# Nanobody substitutions against a Ktedonobacterales tRNA-specific adenosine deaminase

Target, tRNA-specific adenosine deaminase from Ktedonobacterales: METDRFYLELALQEAERAGQEGTYPIGALVVDPDGIILSKGRNQVYSAGDYTAHAEVDAIRNAGGRLMALSYREKCALYTTLEPCLMCTGALLLANIARVVWAANDPDYGALHTCYDGGLYPALFAPLLMTATPDPIIANCVHDLMQQWIADPKPQKARWTGMKQ

Starting nanobody, numbered sequentially along the chain: QVQLVESGGGLVQAGGSLRLSCAASGYISSIREMGWFRQAPGKEREGVAAMRLGWDVPLYADSVKGRFTISRDKGKNTVYLQMDSLKPEDTATYYCAAAVARSMYDYDIQWGQGTQVTVSS

All structures and effects on binding were computed rather than measured.

## Variant 1: Y105F

Y105F, in CDR3, was predicted to weaken binding. The tyrosine had packed against target Y24, V45 and Y51 and hydrogen-bonded to target H54 and the Y51 backbone. Phenylalanine kept the packing but neither bond, suggesting that the hydroxyl mattered. The starting design remained the template.

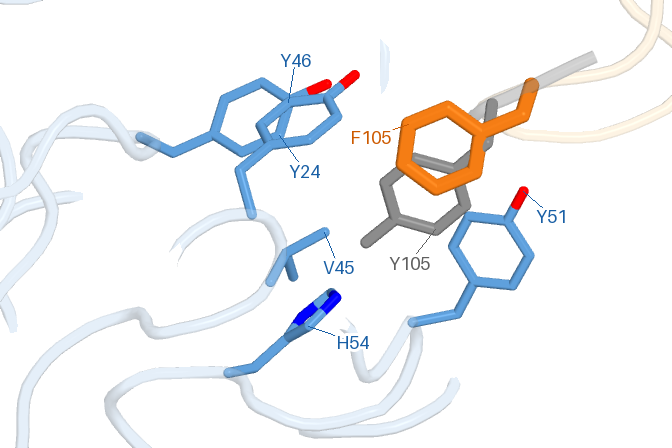
Y105F near target Y24, V45, Y51 and H54, with the old side chain gray, the new one orange and target residues blue. These views use one predicted model apiece and draw its polar contacts as dashes; the discussion ignores those that don't recur across predictions.

## Variant 2: Y105S

Binding was predicted to diminish with Y105S. Serine offered a hydroxyl but was probably too short to reach the tyrosine's partners, and it made no stable target contact. Nearby, binder M104 lost its packing on target H54 and C85, and binder Y107 its hydrogen bond to target Y109.

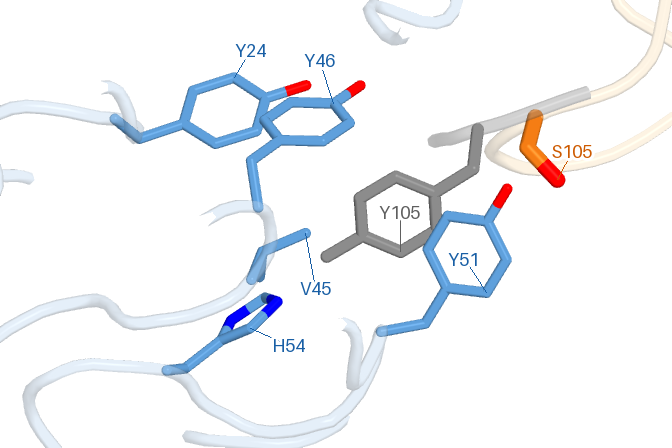
Y105S with target Y24, V45, Y51 and H54.

## Variant 3: W55M

W55M, in CDR2, was expected to reduce affinity sharply. The tryptophan had lain against target L82, D106, P107, H143, M146 and I150, with a backbone hydrogen bond to Q147. The variant could not be placed reliably on the target. A narrow, flexible methionine may have been unable to cover this broad, largely nonpolar surface.

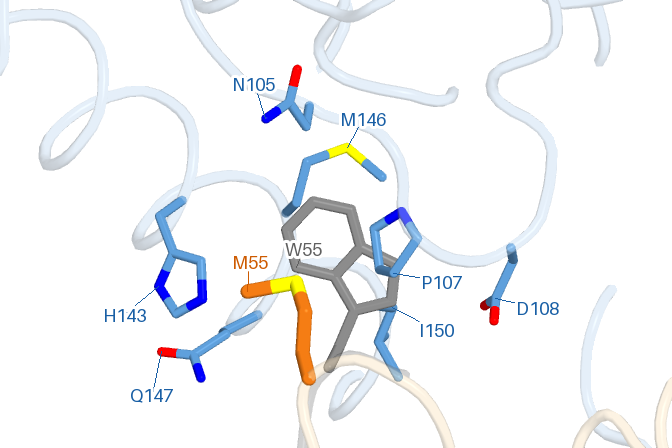
W55M laid onto the earlier design's pose, with target P107, H143, M146, Q147 and I150.

## Variant 4: S103T/I109M

The CDR3 pair S103T/I109M was predicted to strengthen binding and became the template. Binder residue 103 only grazed target Y109 before and after. Binder I109 had lacked a stable contact, whereas methionine packed on target R159 and W160, plausibly through its longer reach. Binder Y60 and K65 gained hydrogen bonds to the backbone of target K164 and Q165, respectively, while binder F37 lost contact with target M163. Neither substitution could be credited alone.

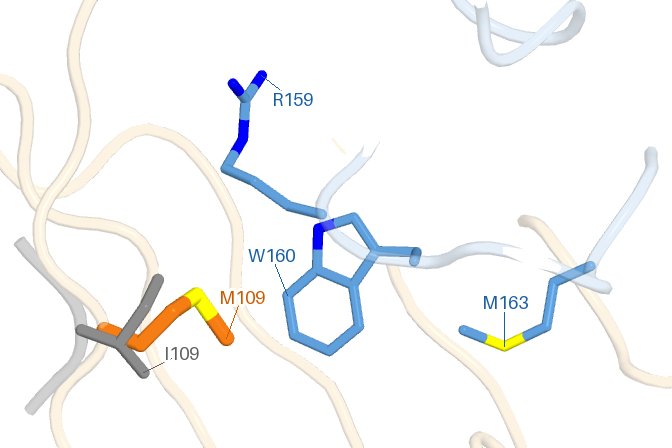
I109M with target R159, W160 and M163.

## Variant 5: R32G

R32G, in CDR1, was predicted to weaken binding greatly. In the template, the arginine packed on target D108 and Y109 and engaged D108 through both a salt bridge and a hydrogen bond to its backbone. Glycine kept none of these contacts, which probably explained the loss.

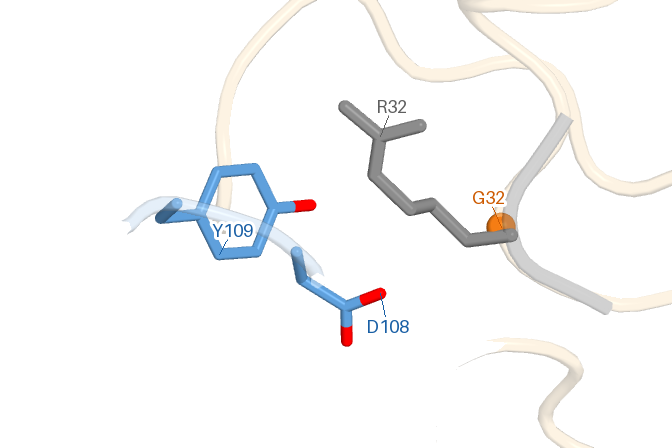
R32G with target D108 and Y109.

## Variant 6: P58S

P58S, in CDR2, was expected to enhance affinity and joined S103T/I109M in the template. Proline had only brushed target Q165, and serine brushed K164 and Q165. Such marginal contacts did not explain the gain, although replacing proline may have relaxed the local backbone.

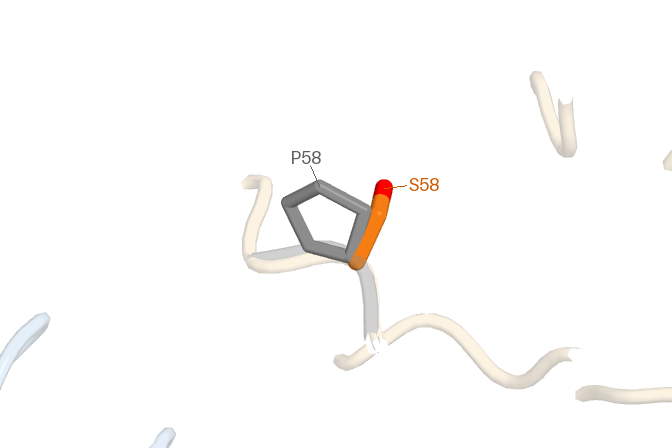
P58S, with no target residue close enough to be drawn.

## Variant 7: G35S/R52Y

Together, G35S in CDR1 and R52Y in CDR2 were predicted to diminish binding severely. Tyrosine kept the arginine's packing on target I150 but gave up its salt bridge with target D108. Serine lost the glycine's faint contact with target W160, and binder E33, F37 and A50 lost packing or hydrogen bonding to that residue. New contacts with target Y109, T161 and G162 apparently did not compensate. The added side chain at position 35 may have displaced W160, but its effect was not isolated.

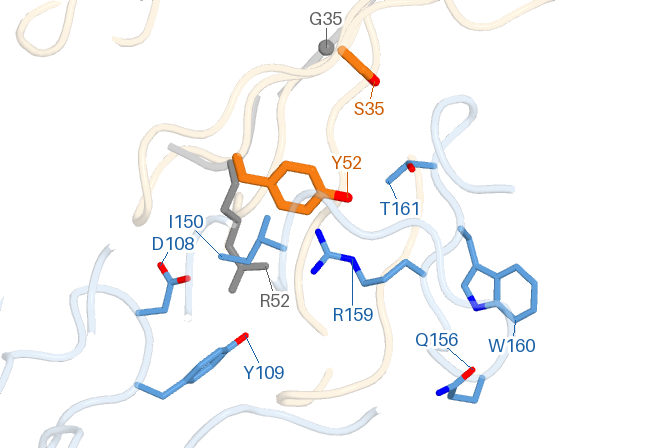
G35S/R52Y with target D108, I150, R159 and W160.

## Variant 8: G54Y/Y107D

A large reduction in affinity was expected for G54Y/Y107D. In CDR2, glycine had skimmed target P107 and D108; the new tyrosine packed on P107, while neighboring binder W55 lost contact with target D106. In CDR3, aspartate formed a salt bridge with target R159, replacing the tyrosine's packing there and its hydrogen bond to target Y109. Crowding at position 54, loss of the ring at 107, or both could have been responsible.

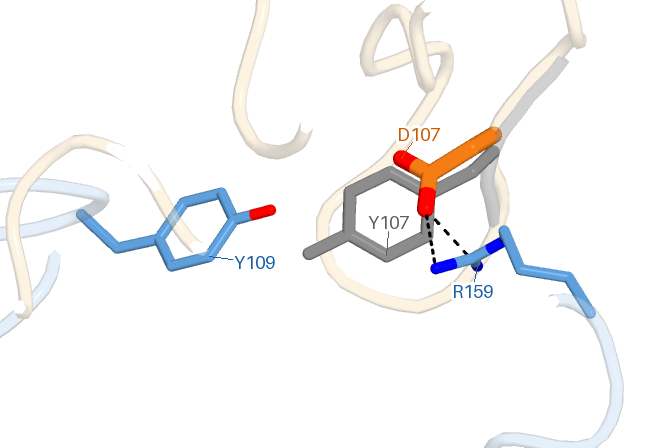
Y107D with target Y109 and R159.

## Variant 9: R52Y/M109I

R52Y/M109I was predicted to weaken binding. Binder Y52 packed on target I150 and W160 but could not replace the salt bridge to target D108. Restoring isoleucine at binder position 109 exchanged packing on target R159 and W160 for a glancing contact with R159. Either loss may have contributed.

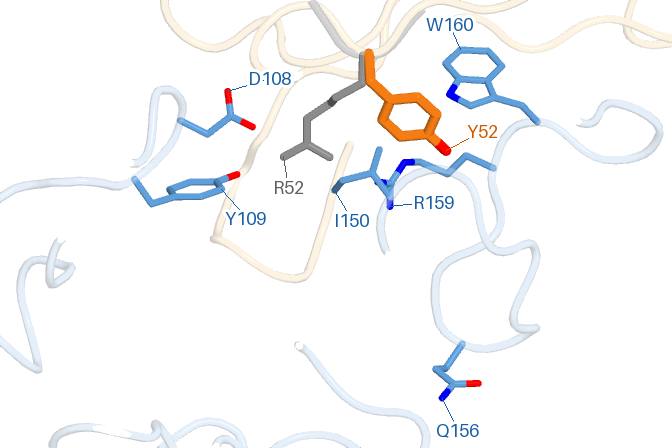
R52Y with target D108, I150, R159 and W160.

## Variant 10: R52Y/S58P

Affinity was expected to fall with R52Y/S58P. Binder Y52 again packed on target I150 and W160 without the D108 salt bridge, and the restored proline grazed only target Q165. Since serine had been favored at position 58 in variant 6, both substitutions plausibly carried a cost.

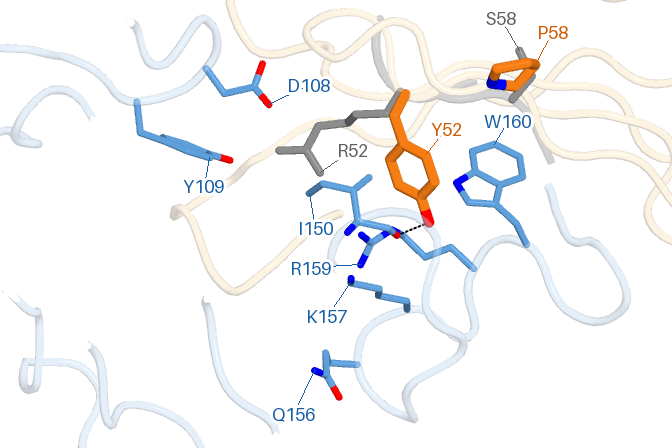
R52Y/S58P with target D108, I150, R159 and W160.

## Variant 11: G54S/Y105R

G54S/Y105R was predicted to diminish binding greatly. No dependable binding mode emerged, so new contacts could not be assigned. The pair removed the ring and hydroxyl that had engaged target Y24, V45, Y51 and H54, and added a side chain near target P107 and D108. Their separate effects were unresolved.

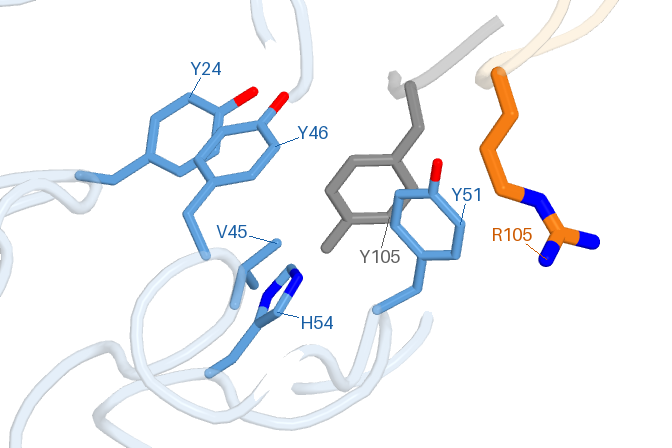
Y105R with target Y24, V45, Y51 and H54.

## Variant 12: A50N/Y107W

Weaker binding was predicted for A50N/Y107W. In CDR2, asparagine packed on target W160 and M163 as alanine had. In CDR3, tryptophan kept the hydrogen bond to target Y109 and the packing on R159, and added packing on Y109. These contacts did not account for the decline, though a polar amide may have suited the nonpolar W160 and M163 poorly.

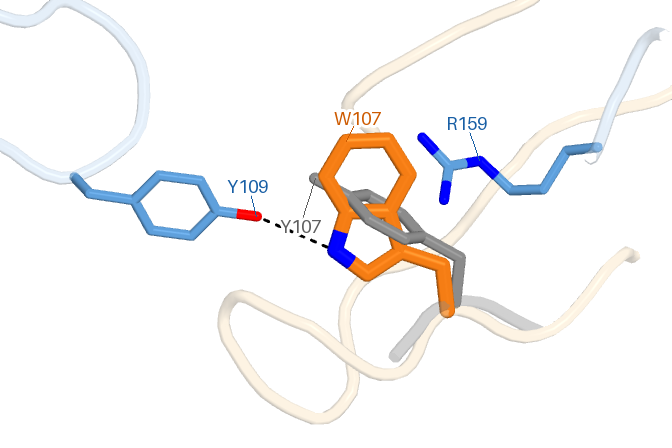
Y107W with target Y109 and R159.

## Variant 13: R32D

R32D was expected to reduce affinity. It replaced the salt bridge to target D108 with a probably repulsive pairing of negative charges, and binder L59 and Y60 lost contacts in the target's M163–K164 segment. The aspartate did gain a hydrogen bond to target Y109 and a salt bridge with target R159, perhaps explaining why it fared less poorly than glycine.

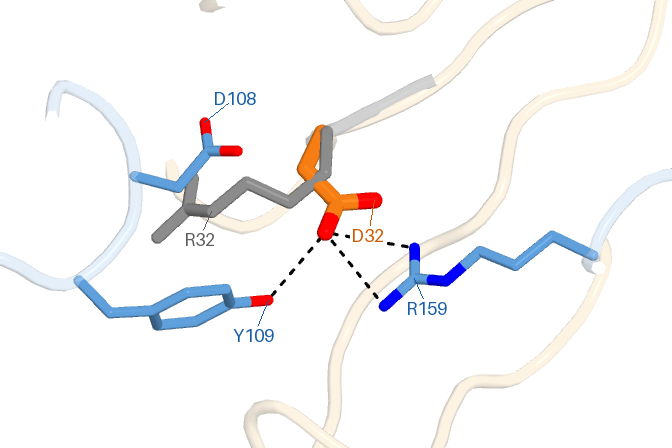
R32D with target D108, Y109 and R159.

## Variant 14: Y107M

Y107M was predicted to diminish binding. Methionine still packed on target R159 but lacked the tyrosine's hydrogen bond to target Y109. Nonpolar packing alone thus seemed insufficient at this CDR3 position.

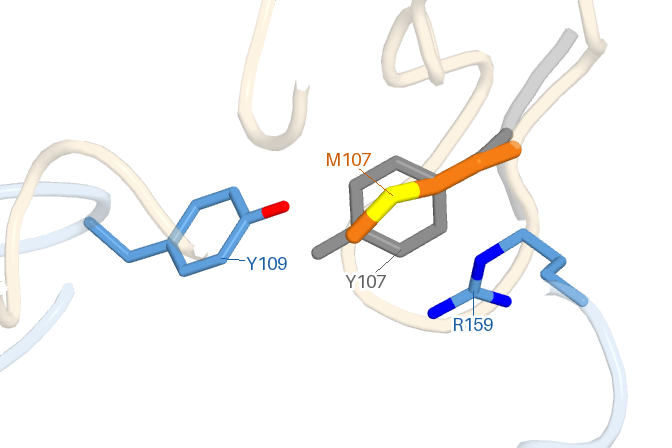
Y107M with target Y109 and R159.

## Variant 15: Y105H

With Y105H, binding was predicted to weaken. Histidine preserved the packing on target Y24, V45 and Y51 and hydrogen-bonded to Y24, but lost the bonds to target H54 and the Y51 backbone. Its shorter side chain probably could not reach the site of the tyrosine hydroxyl.

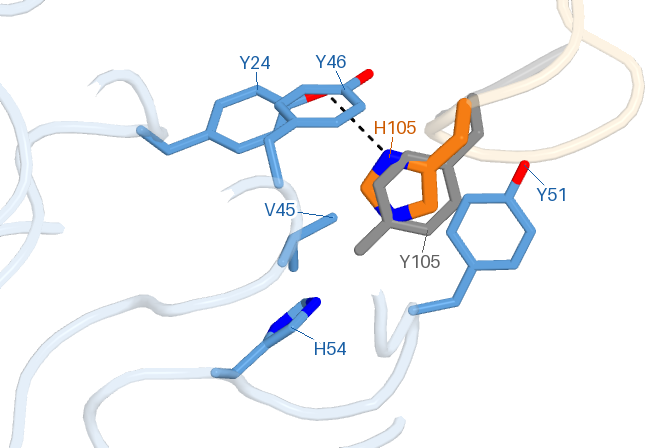
Y105H with target Y24, V45, Y51 and H54.

## Variant 16: R52Y

R52Y alone was expected to reduce affinity. Tyrosine packed on target I150 and W160 and removed a positive charge from beside target R159, yet losing the salt bridge to target D108 apparently outweighed both. The decline was smaller than in variant 7, suggesting that G35S had added to that loss.

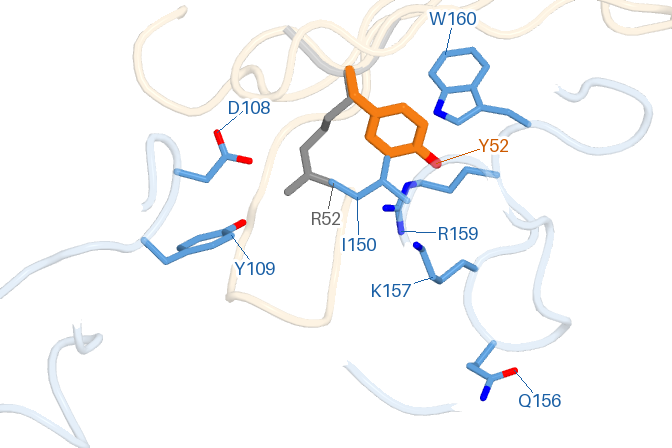
R52Y with target D108, I150, R159 and W160.

## Final design and target preferences

The best design, variant 6, carried P58S/S103T/I109M. Its interface was modelled with confidence, and it was predicted to bind far more strongly than the starting nanobody.

Final sequence: QVQLVESGGGLVQAGGSLRLSCAASGYISSIREMGWFRQAPGKEREGVAAMRLGWDVSLYADSVKGRFTISRDKGKNTVYLQMDSLKPEDTATYYCAAAVARTMYDYDMQWGQGTQVTVSS

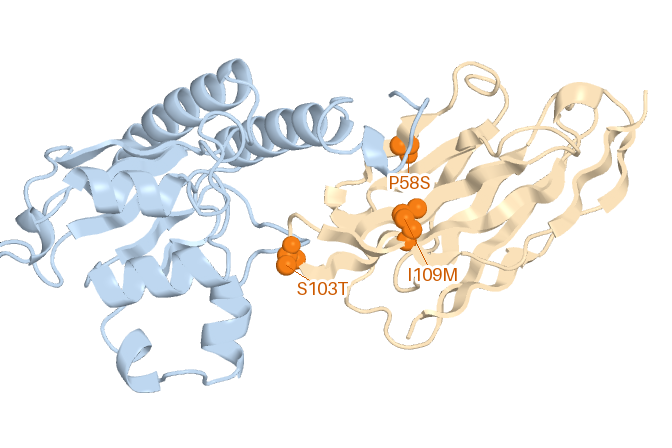
The final complex, with the target pale blue, the binder pale orange and side chains that differ from the start as orange spheres.

The predictions favored two large aromatic anchors on the binder: W55 against the target surface around P107, M146 and I150, and Y105, with its ring against target Y24, V45 and Y51 and its hydroxyl available to H54 and the Y51 backbone. They also favored arginines at binder positions 32 and 52, both paired with target D108, and a tyrosine at 107 linking target Y109 and R159.

Target W160 was surrounded by binder E33, F37, A50, A97 and M109, where mostly nonpolar packing was supplemented by polar bonds from E33 to W160 and R159. Methionine at 109 was favored together with threonine at 103, and serine was preferred to proline at 58.

The predictions argued against shrinking either aromatic anchor, removing the positive charges near target D108, or giving up the hydrogen bond from binder Y107. Enlarging binder G35, A50 or G54 also appeared unfavorable, although each was tested only alongside another substitution.